Two helices of flagellar protein FliT from Coprothermobacter present a strip of leucines, valines and a tyrosine, bordered by both acidic and basic side chains. A binder here, in this case a nanobody, has to cover the nonpolar surface while leaving those charges paired or in water.

Target sequence: MEGVDALLKRYSELLDDVIDAISHSDLDKVSKYVLVLQDVITLIAQELEEHPEEKHKHADTVKVIHEKQQKIISLLELQAQDLLREVEETTNTYQARKTYEQNKGIR

Starting nanobody: EVQLVESGGGQVETGGSLRLSCQASGSILSLRFMAWFRQRPGKEREFVATILSGDDITTYGSSVKGRFTISRDNAKSTVYLQMNSLKPEDTAVYYCYAASRNSDSWGQGTQVTVSS

Co-folded model of the target and the binder:
């Protein structure tokens, strides 16, 4: 009883901390939290397997947790897209400079 | 912001036991969790054990489960790692870690060496 409820509460709190850390670009903190989160979700799964009647009791909480997980994925995808856009801009600047230098050397 | 001081490391024979301590500079009840990590020679730092604040929820890495026990003494602001049935592959620098919403802290690390 207190095991599943406490595990779900702590997992959800840790997800909130991860969302906040991503929003501040503190990916080092995210990496530490992910290791703990993986173990806690394993304990949750074990407790729900041992007490299947409790699954319905926690359906709303599990839905909120899933939504937080999806938000984390979306935030990380946005950061990856921004990084790729910056790489693209750097490549375009390099190509423009290379073309200009080649044109000056033609005689 | 929270300062961590580890102690209890040293050399021990295979099959032996050690108890590591990590004393925090303030109340550990306000933290999200405290944990032990270790870095084996030539490896990346890896998770060993955690204790979540307020509920005595503990988790363990697969390689130490059943052999190591994390615990705490709130009055002393101290977290312990009891290491039993030690193996040479447990040789590592062990680091204490504390997490809060706004910050995290590492200890300096303590060397554990397990000999044959």

Every structure and outcome below is computed, and none is measured. Numbering runs sequentially along each chain, without an antibody scheme.

At the start, the nanobody's CDR1 lies over target L14, D17, Y33 and V36. CDR2 reaches target A6, L7, R10, V36 and D39, while CDR3 meets target K29, K32 and Y33. Each trial mutates the best design so far, called the parent.

Trial 1 makes S53D and G54D in CDR2, and the variant ranks worse. In the parent, binder S53 has a backbone hydrogen bond with target R10, which G54 only grazes. Acids might seem suited to an arginine, but no reliable pose emerges. They may repel the binder's own D55 and D56, or the loop may miss glycine's flexibility.

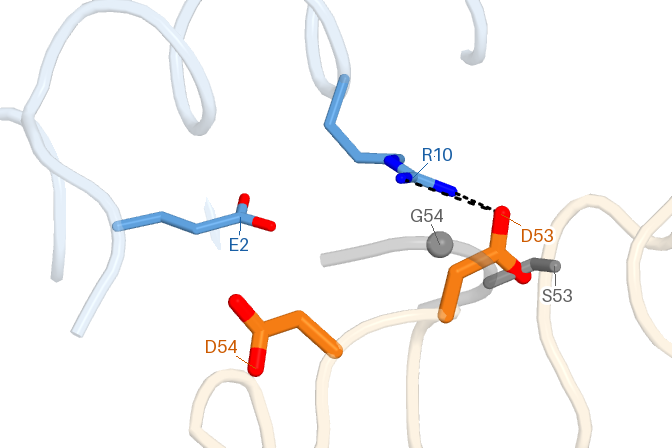
S53D and G54D near target E2 and R10, with old side chains gray, new ones orange and target residues blue. In every panel, a dashed line is a polar contact in that particular model; only those that persist from model to model count as bonds in the text.

Trial 2 pairs I57V in CDR2 with R101K in CDR3, and the predicted effect is negative. Binder I57 rests against target A6 and L7, whereas the shorter valine only brushes target L7 and L43. The lysine loses R101's backbone hydrogen bond to target K29. Either loss could account for the decline.

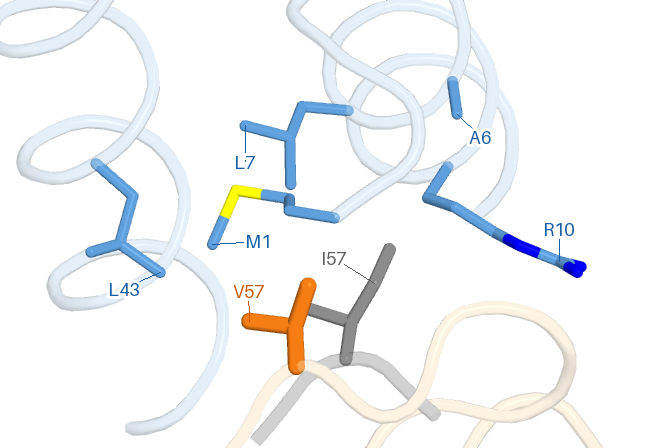
I57V beside target M1, A6, L7, R10 and L43.

With R32K in CDR1 and S100R in CDR3, trial 3 ranks far worse. Binder R32 forms a salt bridge with target D17, and S100 has backbone hydrogen bonds with target K29 and Y33. The variant cannot be placed with confidence. Lysine keeps the charge but lacks arginine's broad bonding group, and an arginine may be too large for the serine's place.

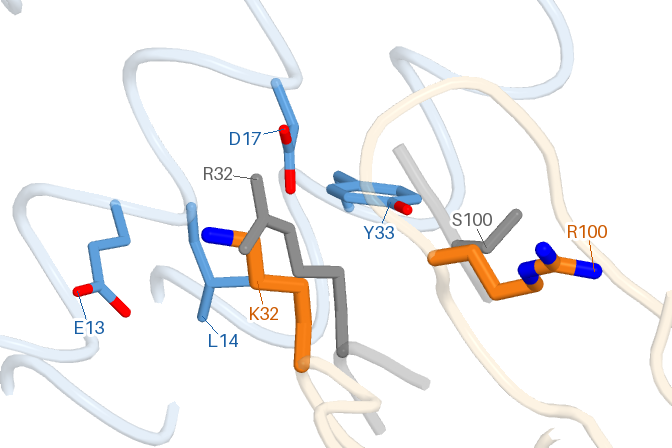
R32K and S100R with target E13, L14, D17 and Y33.

Trial 4 combines I57V with Y97P in CDR3, to a strongly negative predicted effect. Binder Y97 lies against target K32. Proline removes that aromatic surface and a backbone hydrogen-bond donor, possibly distorting the strand entering CDR3, while valine trims the side chain facing target A6 and L7. No dependable pose results.

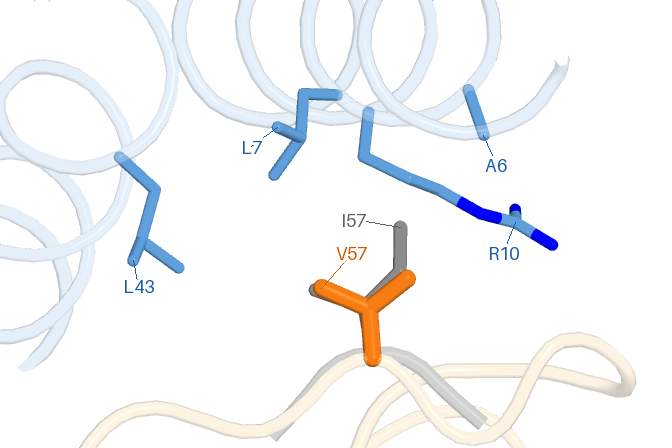
I57V laid onto the parent's pose, near target A6, L7, R10 and L43.

L52F in CDR2 and A99V in CDR3 make up trial 5, which ranks far worse. In the parent, binder L52 touches target R10 and A99 sits against target Y33. Both mutations add bulk, so either might crowd the interface, but the variant's placement is too uncertain to tell.

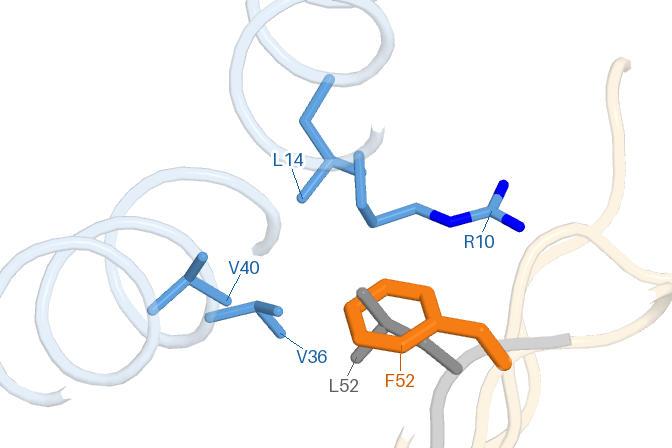
L52F among target R10, L14, V36 and V40.

Trial 6 introduces F33H in CDR1 along with Y97G, and the predicted effect is large and negative. Binder F33 covers target L14, Y33 and V36, the middle of the nonpolar strip. Histidine is smaller and more polar, and glycine leaves no side chain to meet target K32. Either change could explain the lack of a settled pose.

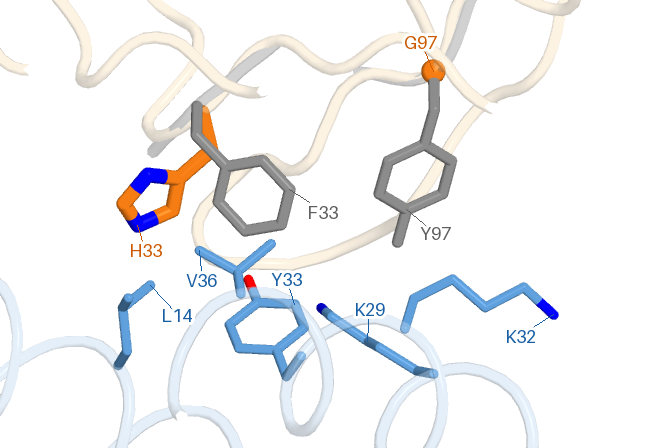
F33H and Y97G laid onto the parent's pose, with target L14, K29, K32, Y33 and V36.

Trial 7 makes L52F and G54R, both in CDR2, and ranks better. Binder F52 keeps leucine's contact with target R10 and extends to L14, V36 and V40, while binder I57 gains target E2 and R10. There are apparent costs: binder R54 and D55 sit near like charges, target R10 and E2 respectively, and binder S53 loses its backbone hydrogen bond. Fuller coverage of the nonpolar strip plausibly outweighs them, though neither mutation is isolated. The result also casts suspicion on A99V in trial 5. Both mutations pass into the new parent.

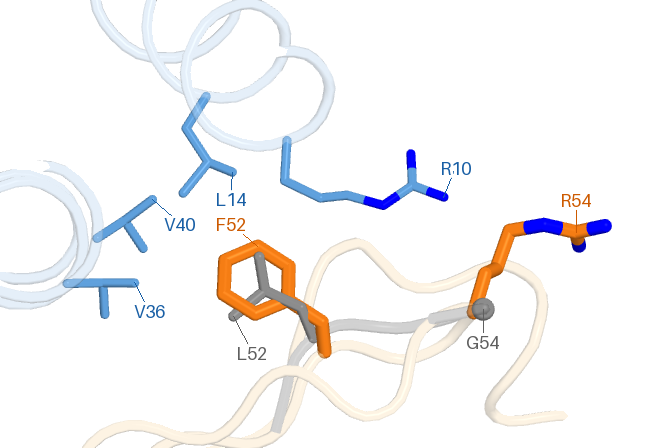
L52F and G54R with target R10, L14, V36 and V40.

Trial 8 repeats I57V and R101K on this parent, and the variant ranks far worse. Binder I57 now spans target E2, A6, L7 and R10, and R101 retains its backbone hydrogen bond to target K29. Shortening a more engaged isoleucine may cost more than in trial 2, but there is no reliable pose to check, and the lysine's share remains unknown.

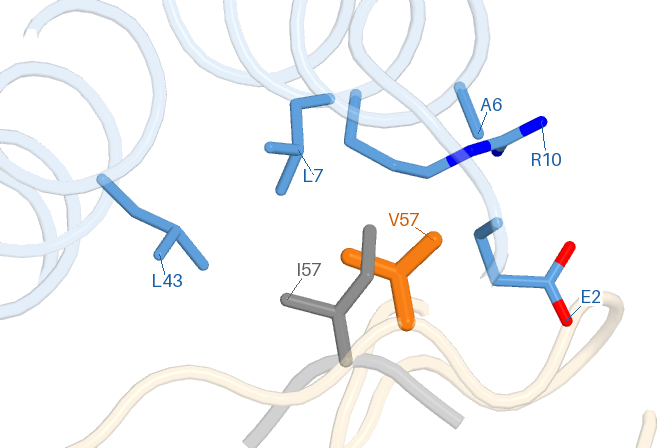
I57V next to target E2, A6, L7, R10 and L43.

For F33D with Y97R, in trial 9, the predicted effect is strongly negative. The variant has no convincing placement. In the parent's arrangement, the aspartate would bury a charge against target L14 and V36, and the arginine would bring a positive charge to target K32. Both are likely poor substitutes for aromatic rings.

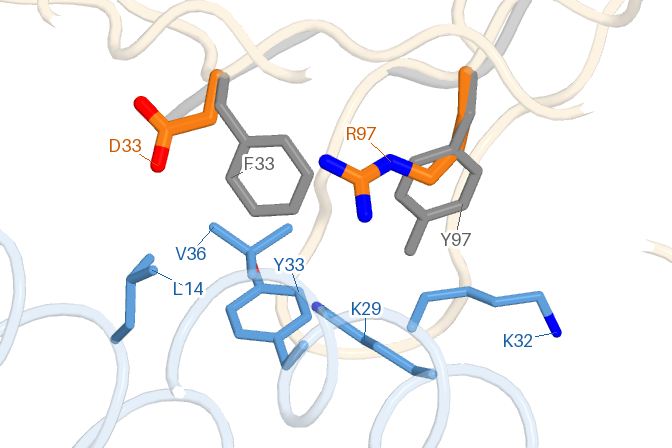
F33D and Y97R overlaid on the parent's pose, near target L14, K29, K32, Y33 and V36.

Trial 10, carrying F33L and I57T, ranks far worse. Leucine stays nonpolar but lacks the flat face that binder F33 offers target L14, Y33 and V36. Threonine is shorter than isoleucine and would put a hydroxyl by target A6 and L7. With the pose unresolved, poorer packing at either site is only an inference.

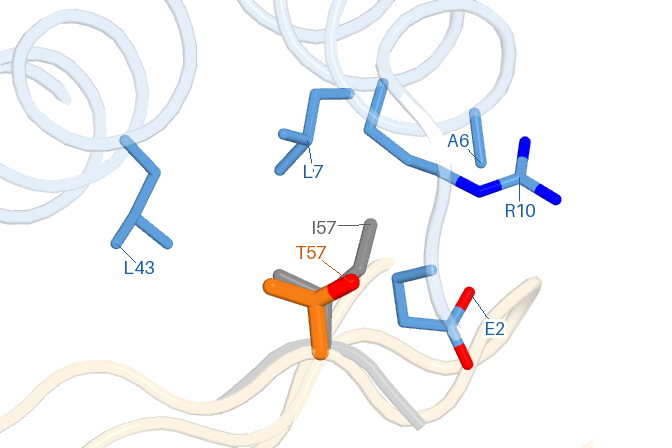
I57T overlaid on the parent's pose, beside target E2, A6, L7, R10 and L43.

In trial 11, the reversion F52L accompanies S100T, with a large negative predicted effect. Leucine gives up the ring that reaches target L14, V36 and V40. Threonine branches close to the backbone and could disturb the hydrogen bonds of binder S100 to target K29 and Y33. No trustworthy pose separates these explanations.

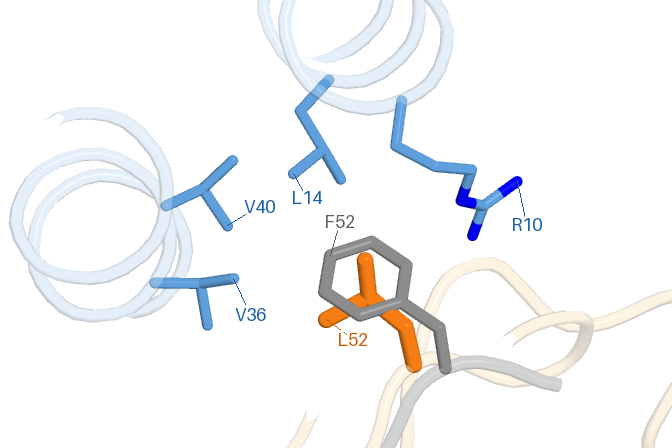
F52L facing target R10, L14, V36 and V40.

Trial 12 couples F52L with L29F in CDR1 and ranks far worse. Binder L29 has no consistent target contact, although a larger residue could reshape its loop. This variant and the previous one both lack a clear pose and share the loss of binder F52, suggesting that its ring matters in this parent.

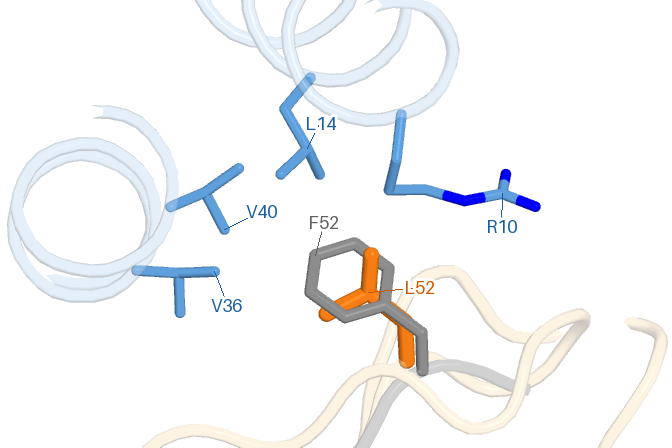
F52L shown with target R10, L14, V36 and V40.

Trial 13 brings F33Y together with T59P in CDR2, and the predicted effect is sharply negative. In the parent, binder T59 touches and hydrogen-bonds to target D39. Proline removes its hydroxyl and constrains the backbone, while tyrosine adds a hydroxyl near nonpolar target L14 and V36. Either might be why the nanobody finds no definite position.

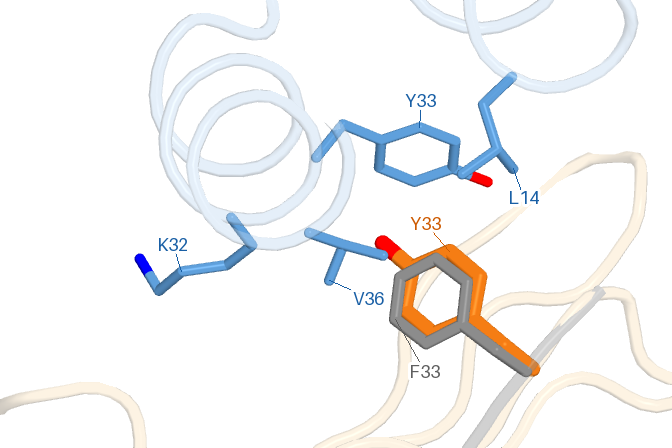
F33Y laid onto the parent's pose, among target L14, K32, Y33 and V36.

With N102Y and D104E in CDR3, trial 14 ranks better. Binder D104 lies near two target acids, D26 and D28. The longer glutamate keeps the contact with target K29 but is close only to D26, which may ease repulsion. Binder Y102, like the asparagine, merely skims target K29, so the contacts do not explain any contribution it makes. The parent takes on both mutations.

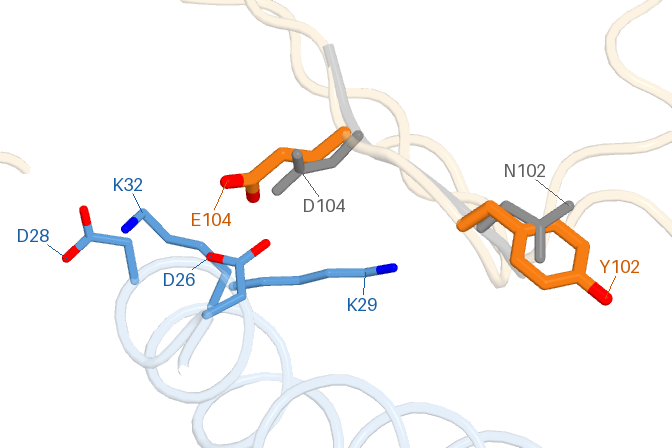
D104E and N102Y near target D26, D28, K29 and K32.

Trial 15 tests F33G and Y97N, and the variant ranks far worse. Glycine removes the side chain covering target L14, Y33 and V36, and asparagine offers target K32 much less surface than tyrosine does. Lost packing is a likely reason that no credible pose appears.

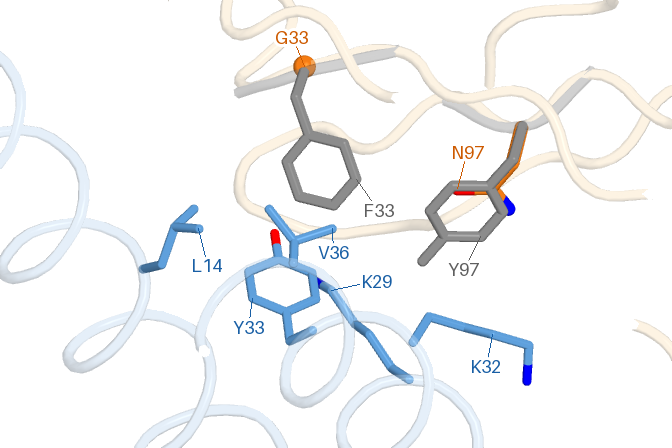
F33G and Y97N superimposed on the parent's pose, with target L14, K29, K32, Y33 and V36.

R32Y and Y102V, in trial 16, have a strongly negative predicted effect. Binder R32 now forms salt bridges with target E13 and D17 and leans on L14, and neutral tyrosine cannot replace that charge pairing. Since binder Y102 hardly meets the target, R32Y is the likelier cause, though the variant's pose is uncertain.

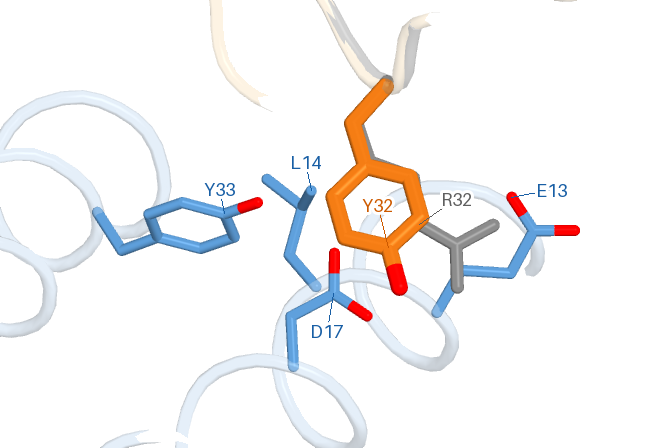
R32Y superimposed on the parent's pose, beside target E13, L14, D17 and Y33.

Trial 17 makes F33V and I57R and ranks far worse. Valine would cover less of the central strip than binder F33 does. Arginine could pair with target E2, but would also bring bulk and charge to target A6, L7 and R10. No reliable pose is available to confirm either reading.

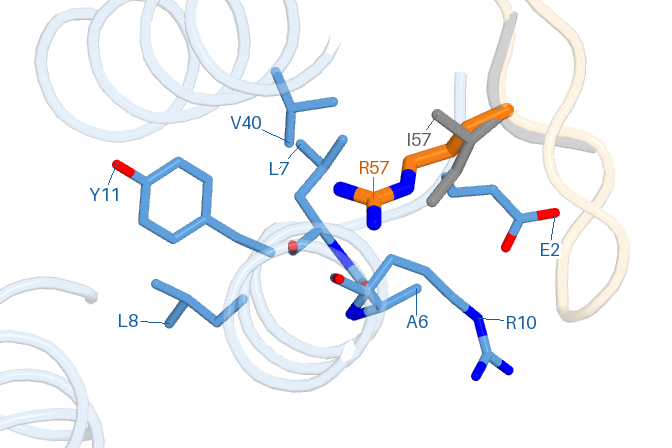
I57R laid onto the parent's pose, with target residues including E2, A6, L7 and R10.

The best design is that of trial 14, carrying L52F, G54R, N102Y and D104E. It ranks far better than the start, and its interface is predicted with moderate confidence.

Final nanobody: EVQLVESGGGQVETGGSLRLSCQASGSILSLRFMAWFRQRPGKEREFVATIFSRDDITTYGSSVKGRFTISRDNAKSTVYLQMNSLKPEDTAVYYCYAASRYSESWGQGTQVTVSS

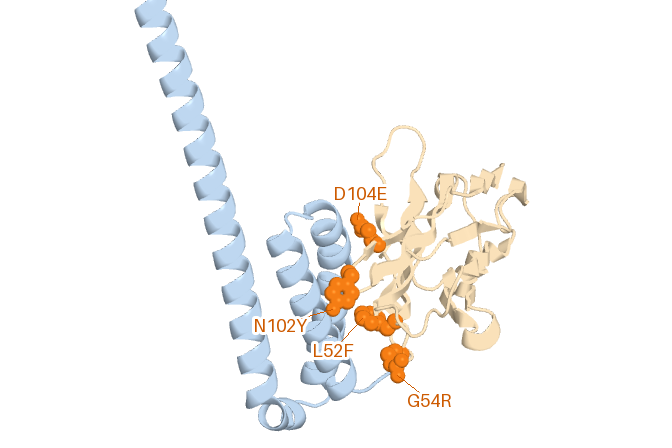
The final complex, with the target pale blue, the binder pale orange and side chains that differ from the start as orange spheres.

For this target, the predictions favor nonpolar coverage at the centre and compatible charges at the rim, with the caveat that every mutation is tested in a pair. Phenylalanines at binder positions 33 and 52 together cover target L14, Y33, V36 and V40. Isoleucine at 57 fits against target A6 and L7, and the aromatic binder residues F37, Y97 and W106 meet target K32.

At the rim, the favored pattern keeps binder R32 paired with target E13 and D17, binder D55 with target R10, and binder T59 hydrogen-bonded to target D39. Small residues at binder 99 and 100 sit close to target Y33, and glutamate at 104 appears to suit target K29 and its acidic neighbours.

The predictions argue against shrinking the nonpolar side chains or making them polar, adding acids at binder 53 and 54, enlarging 99 or 100, replacing R32, and putting proline at 59 or 97. Even conservative pairs such as I57V with R101K rank worse, so this site appears to select for side-chain shape as well as chemical class.